Scientist: The target is cytochrome c-552 from Gammaproteobacteria: MQKVVAERKQSINDLKIKVEDQLVHAHFEAKAALDAGATEAEMKPIQDDIRHAQWRWDLAIASHGIHMHAPEEGLRMLGTAMDKAADARTKLARLLATKGITHEIEIPDISTKEKAQQAIGLNMEQIKAEKQDFIKTVIPQWEEQARKNGLLSQ

The starting binder is: SPDNDRILRIGSALVSSSLVSEEEKQDVVRRYSRAMIADNDDDTVRRLLFYPEFIPYHDDEVLYFLIN

A model of the two together, with the target as the first chain:
Amino acid sequence: MQKVVAERKQSINDLKIKVEDQLVHAHFEAKAALDAGATEAEMKPIQDDIRHAQWRWDLAIASHGIHMHAPEEGLRMLGTAMDKAADARTKLARLLATKGITHEIEIPDISTKEKAQQAIGLNMEQIKAEKQDFIKTVIPQWEEQARKNGLLSQ
Amino acid sequence: SPDNDRILRIGSALVSSSLVSEEEKQDVVRRYSRAMIADNDDDTVRRLLFYPEFIPYHDDEVLYFLIN
């Protein structure tokens, strides 16, 4: 039984890595399409596929015991993620070609979290500042709204 | 992270309600996602995925943060 659990864990981890690779490519290909002038209408089916692939992948990452408690669901979820990511990339290859981009999209250096944040343009200082204002000013307003509508018990 | 627990509870309540417009739900999820990203910790941001009601409203920033 311990050997079977270890093999299930390895199979799920192997598939997580494969799905991650597809998602990384899909994200940078989608960015290239947007940079090349892809419209909202052109991007929506691609972004839907990416969203459906990625939340399954992220849920598998976050579900630490999935290889023991729900290995078949983990593999099914990651298999669907793979299918959705592949569908997105197929659509992206066609869309990029309509924009004159027929070469492979290079993945920038994302070997560290900081490098990845730079490659995708996340302004972490701005995001941190926004959270402090959000907690102080916006959250009390939303909490009051929720209570007035009977959505919170306290 | 008591602040994160509070804002996720409020977010779940608003997004699950028929009294909240789709535009408001999108804004709630966007603002909560950025608040979780501010901690710069993948496990914190992945907590959003245990709220299935948020999934239709996630935008690119959450996805980009988690993949990298």

Colleague: All structures and outcomes here are computed, so each verdict reflects a prediction rather than a measurement.

Scientist: What does L63F do, in the binder's fourth helix?

Colleague: Predicted affinity increases greatly. Leucine touches the target's H27, R51 and Q54. Phenylalanine gives up R51 and a backbone hydrogen bond to Q54, but adds target residues E20, L23, V24 and W57. The larger ring probably fills this partly hydrophobic patch better. This variant becomes the parent.

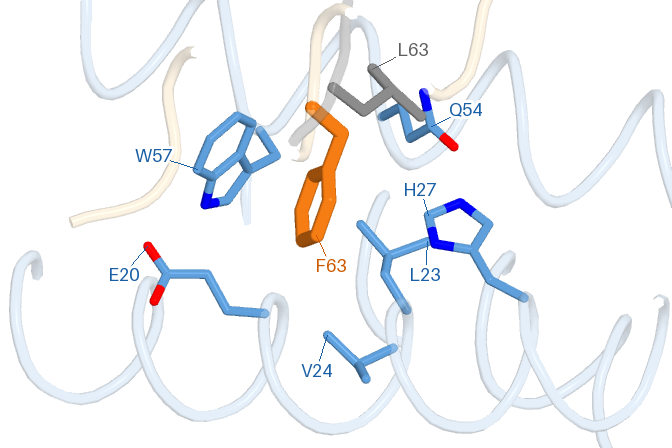
L63F beside target E20, L23, V24, H27, Q54 and W57, with the old side chain overlaid in gray, the new one in orange and target residues in blue. Each close-up shows one of several predicted models, with close polar atoms joined by dashes; the text follows the consensus of the predictions, so the two can differ.

Scientist: And Y32V, in the second helix?

Colleague: It scores above the parent and is carried forward. Tyrosine only grazes the target's F134, and valine grazes F134 and W142. A compact hydrophobic group may fit more easily beside those rings, though such faint contacts don't settle the reason.

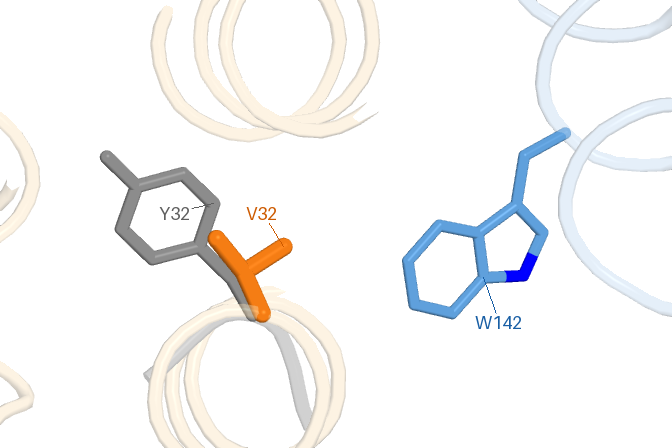
Y32V beside target W142.

Scientist: What about F63P?

Colleague: Predicted affinity decreases sharply. Proline reaches only the target's H27 and I120, leaving most of the ring's patch uncovered. It also lacks a backbone NH and may distort the helix.

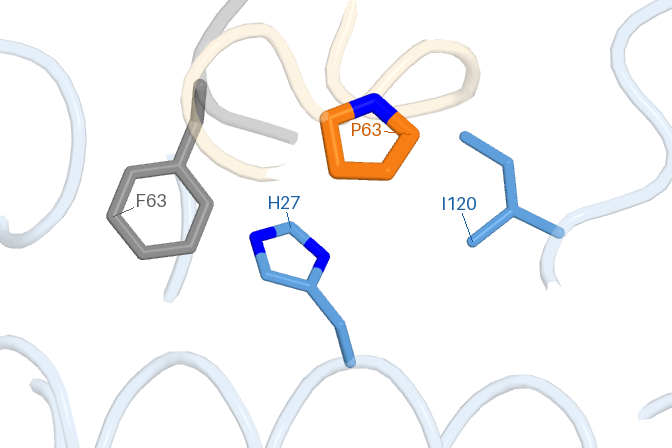
F63P, with the old binder overlaid, near target H27 and I120.

Scientist: How does N4E+R31L+F63N fare, across the first, second and fourth helices?

Colleague: It scores far below the parent. Binder position 4 trades a hydrogen bond to target K131 for a salt bridge, position 31 loses target V138, and position 63 keeps only target H27. Losing the ring is a likely cause, given F63P, but the edits aren't separated here.

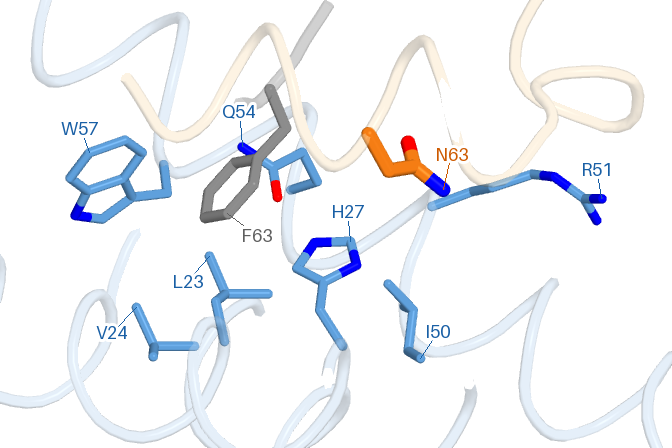
F63N among target L23, V24, H27, I50, R51, Q54 and W57.

Scientist: And G11A+L14I+Y64F, in the first and fourth helices?

Colleague: Predicted affinity is about the same, so the parent stays. Neither residue at binder position 11 makes a lasting contact. Isoleucine keeps target W142 but loses Q145 and A146. Phenylalanine loses target V24, A116 and the hydrogen bond to H27, yet still lies against H27, F28 and I120.

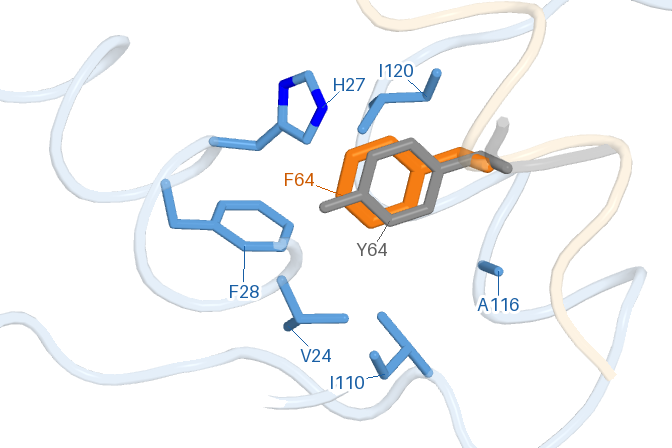
Y64F among target V24, H27, F28, I110, A116 and I120.

Scientist: What comes of R31L+A38W+H58Y, in the second helix and the loop before the fourth?

Colleague: It is far inferior by the score. Leucine again loses target V138. Tryptophan keeps alanine's target neighbours, I127, K128 and K131, and adds a hydrogen bond to the K128 backbone. Tyrosine meets target R51 and W55, where histidine only brushed D58. These contacts don't explain the drop. R31L appears in two poorly scoring variants, but never alone.

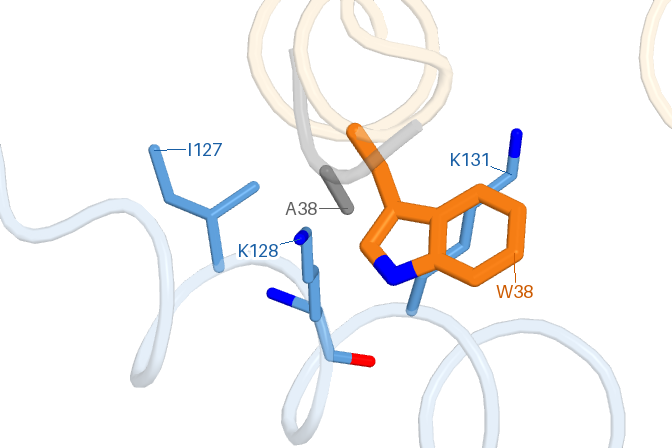
A38W beside target I127, K128 and K131.

Scientist: What about D39W, at the end of the second helix?

Colleague: It scores level with the parent and isn't kept. A salt bridge to target K131 becomes a glancing contact, which suggests that this charge pair is dispensable.

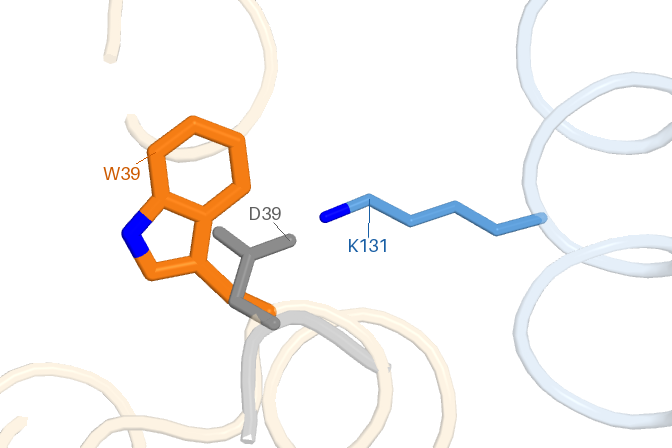
D39W beside target K131.

Scientist: And V20Y+F50D+Y64F, in the loop after the first helix and in the third and fourth helices?

Colleague: Predicted affinity is higher, and this becomes the parent. Where valine hardly reached target Q145, tyrosine hydrogen-bonds to it and rests against L151, using both its hydroxyl and its ring. Binder position 50 loses its contact with target A62, while position 64 again keeps target H27, F28 and I120. V20Y is a plausible source of the gain, but no variant isolates it.

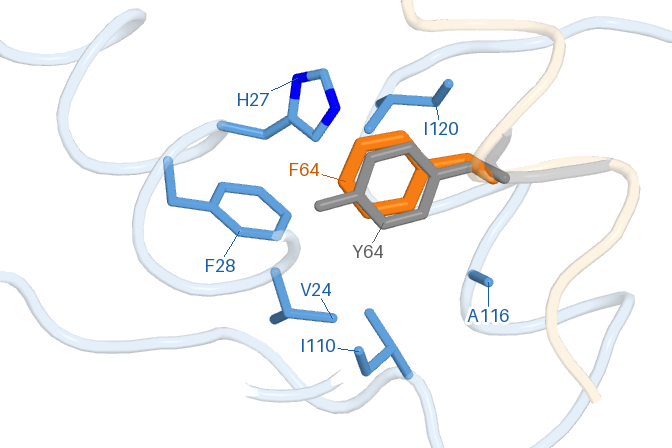
Y64F with target V24, H27, F28, I110, A116 and I120.

Scientist: What does R6K do, in the first helix?

Colleague: Predicted affinity holds steady, and the parent stays. Like arginine, lysine is long and positive, and it preserves both the contact with target I139 and the salt bridge to E143.

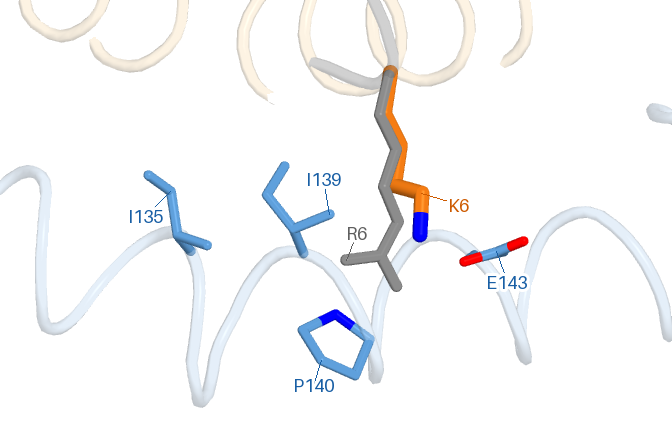
R6K near target I135, I139, P140 and E143.

Scientist: And H58L, in the loop before the fourth helix?

Colleague: It is expected neither to help nor to hurt. In this parent, histidine hydrogen-bonds to target Q54, bonds through its backbone to R51 and touches W55. Leucine only skims target Q54 and D58. New contacts from the binder's third helix to target I61 and A62 may compensate. Histidine stays.

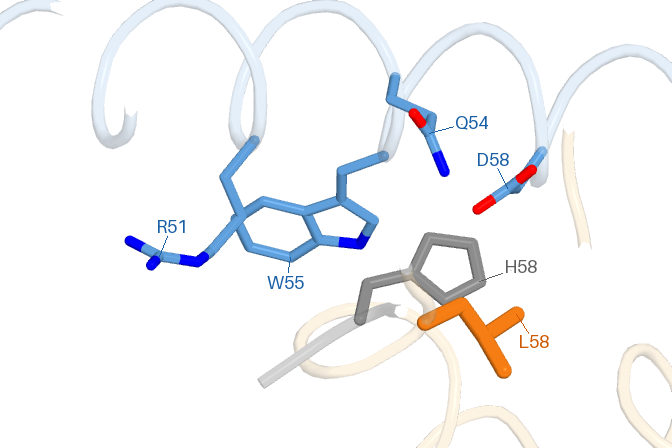
H58L near target R51, Q54, W55 and D58.

Scientist: How about R46L, in the third helix?

Colleague: It roughly ties with the parent and is set aside. Arginine pairs with target D58 and touches A62, whereas leucine just reaches I61. The salt bridge may add little, or binder L49's new contacts with target I61 and A62 may offset its loss.

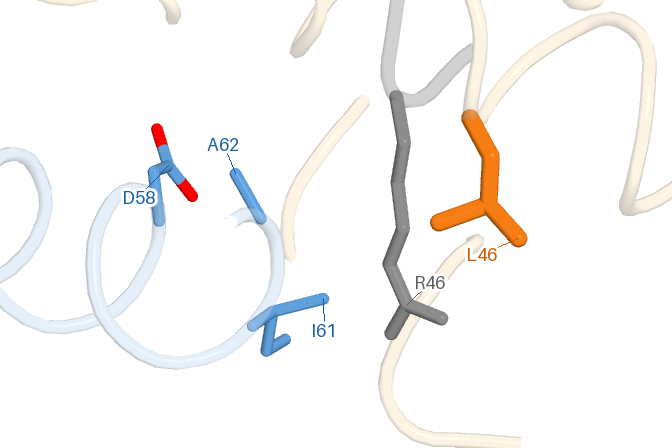
R46L near target D58, I61 and A62.

Scientist: And R34M, in the second helix?

Colleague: Predicted affinity is essentially unchanged, so arginine remains. Uncharged methionine loses the salt bridge to target E130 and most of the contact with I127. Surface charge pairs often contribute little because water competes for them, which may apply here.

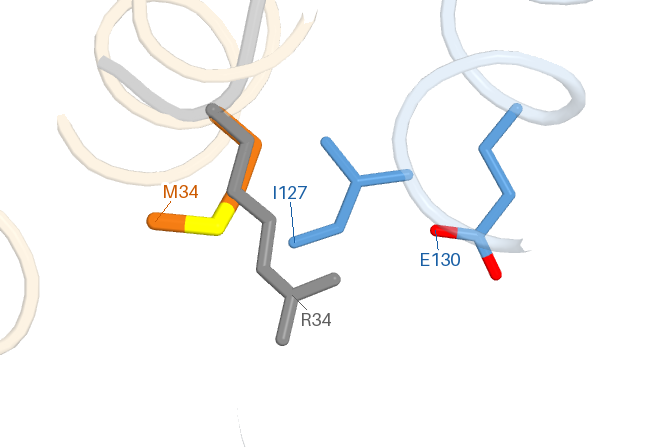
R34M beside target I127 and E130.

Scientist: What happens with R6E?

Colleague: It scores about the same and isn't carried forward. Glutamate still lies against target I139, but puts a negative charge near E143 in place of the salt bridge. Together with R6K, this suggests that charge matters little at this position.

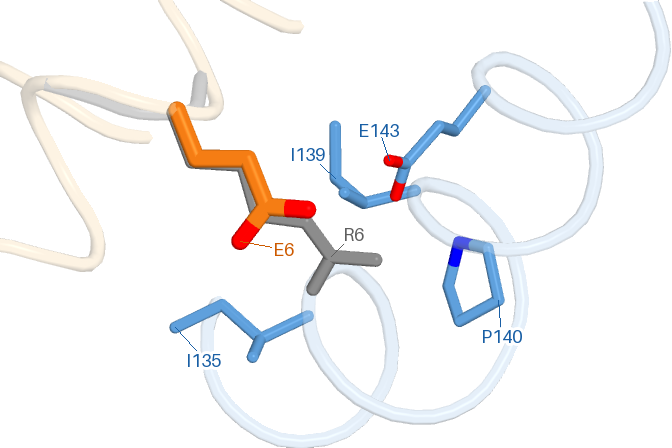
R6E near target I135, I139, P140 and E143.

Scientist: And E23K, early in the second helix?

Colleague: It is on a par with the parent by the score, so glutamate stays. The edit removes a like-charge pairing with target E40, but lysine finds no stable partner. Any repulsion there is probably weak.

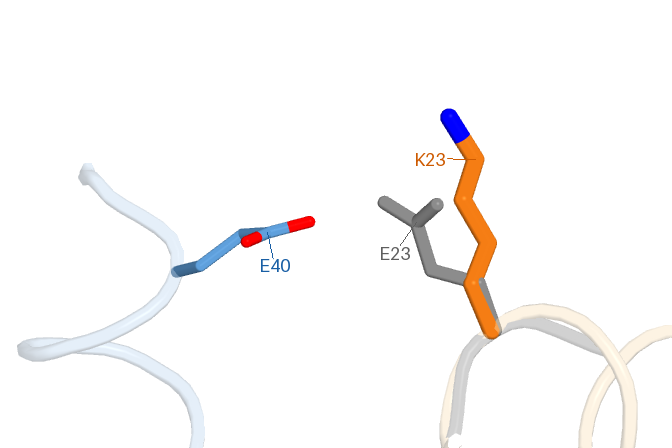
E23K near target E40.

Scientist: What does L14I do alone?

Colleague: Predicted affinity stays where it is, and leucine is retained. In this parent leucine touches only target W142, and the similarly hydrophobic isoleucine does the same.

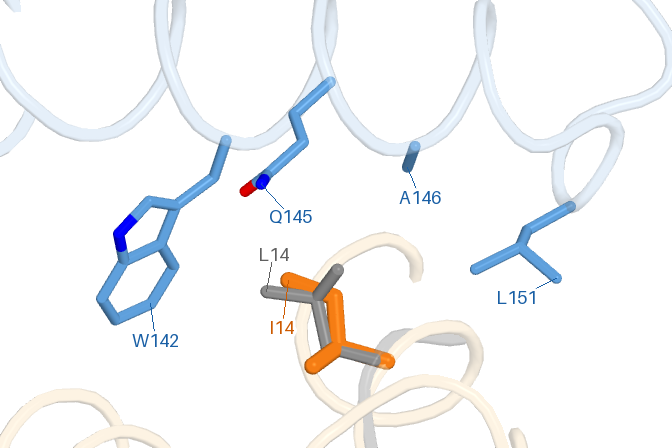
L14I near target W142, Q145, A146 and L151.

Scientist: How about F64D, in the fourth helix?

Colleague: It is expected to hurt badly. Aspartate hydrogen-bonds to target H27 and still touches I120, but loses the ring's contact with F28. A small charged group is probably costly to bury against this largely nonpolar patch, which accepts tyrosine or phenylalanine. The parent stays.

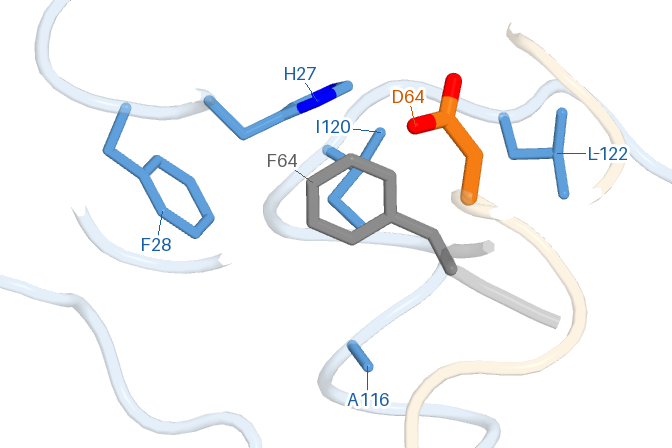
F64D among target H27, F28, A116, I120 and L122.

Scientist: And I37V+P56T+Y57R, in the second helix and the loop before the fourth?

Colleague: It scores alongside the parent and isn't kept. The shorter valine loosens isoleucine's contacts with target M124 and I127. Threonine loses proline's backbone hydrogen bond to target R51, and arginine loses tyrosine's faint contact with that residue. These interactions seem replaceable, although gains elsewhere, such as binder N40 bonding to target Q117, could mask a cost.

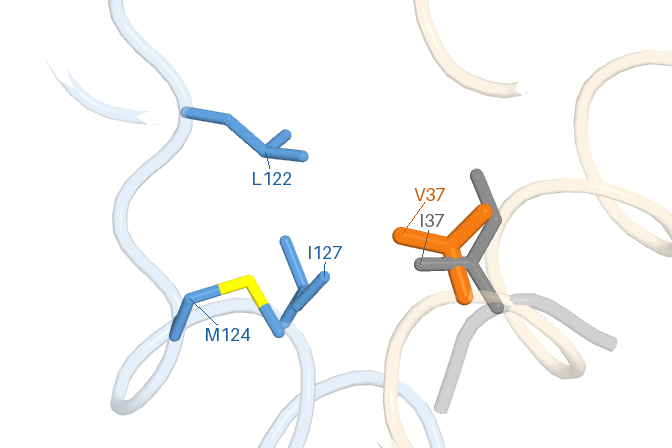
I37V beside target L122, M124 and I127.

Scientist: Which design is best overall?

Colleague: The one carrying V20Y+Y32V+F50D+L63F+Y64F, with a confidently modelled interface and predicted affinity far higher than the start's. Its sequence is: SPDNDRILRIGSALVSSSLYSEEEKQDVVRRVSRAMIADNDDDTVRRLLDYPEFIPYHDDEVFFFLIN

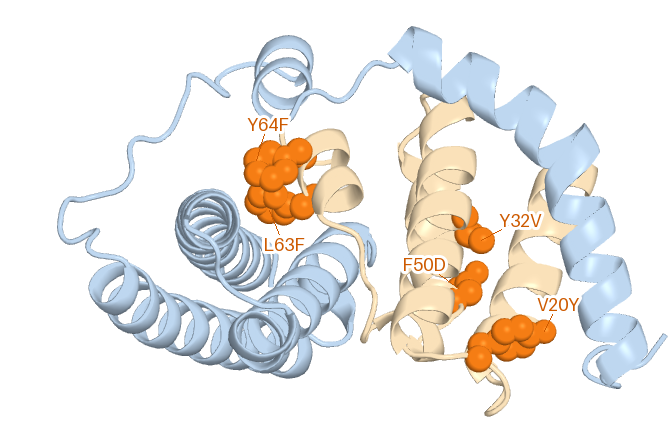
The whole final complex, with the target in pale blue, the binder in pale orange and side chains that differ from the start as orange spheres.

Scientist: So what does this target want from a binder?

Colleague: The predictions most clearly favor aromatic rings at binder positions 63 and 64. Phenylalanine suits 63, against target L23, V24, H27 and W57, while phenylalanine or tyrosine suits 64, against target H27, F28 and I120. They also favor valine over tyrosine at binder position 32, and possibly tyrosine at 20, whose support comes only from a combined variant. Leucine or isoleucine at 14 can cover target W142.

The individual salt bridges from binder positions 6, 34, 39 and 46 appear optional. What the predictions argue against is replacing the rings at 63 and 64 with proline or small polar or charged side chains, and combining R31L+A38W+H58Y.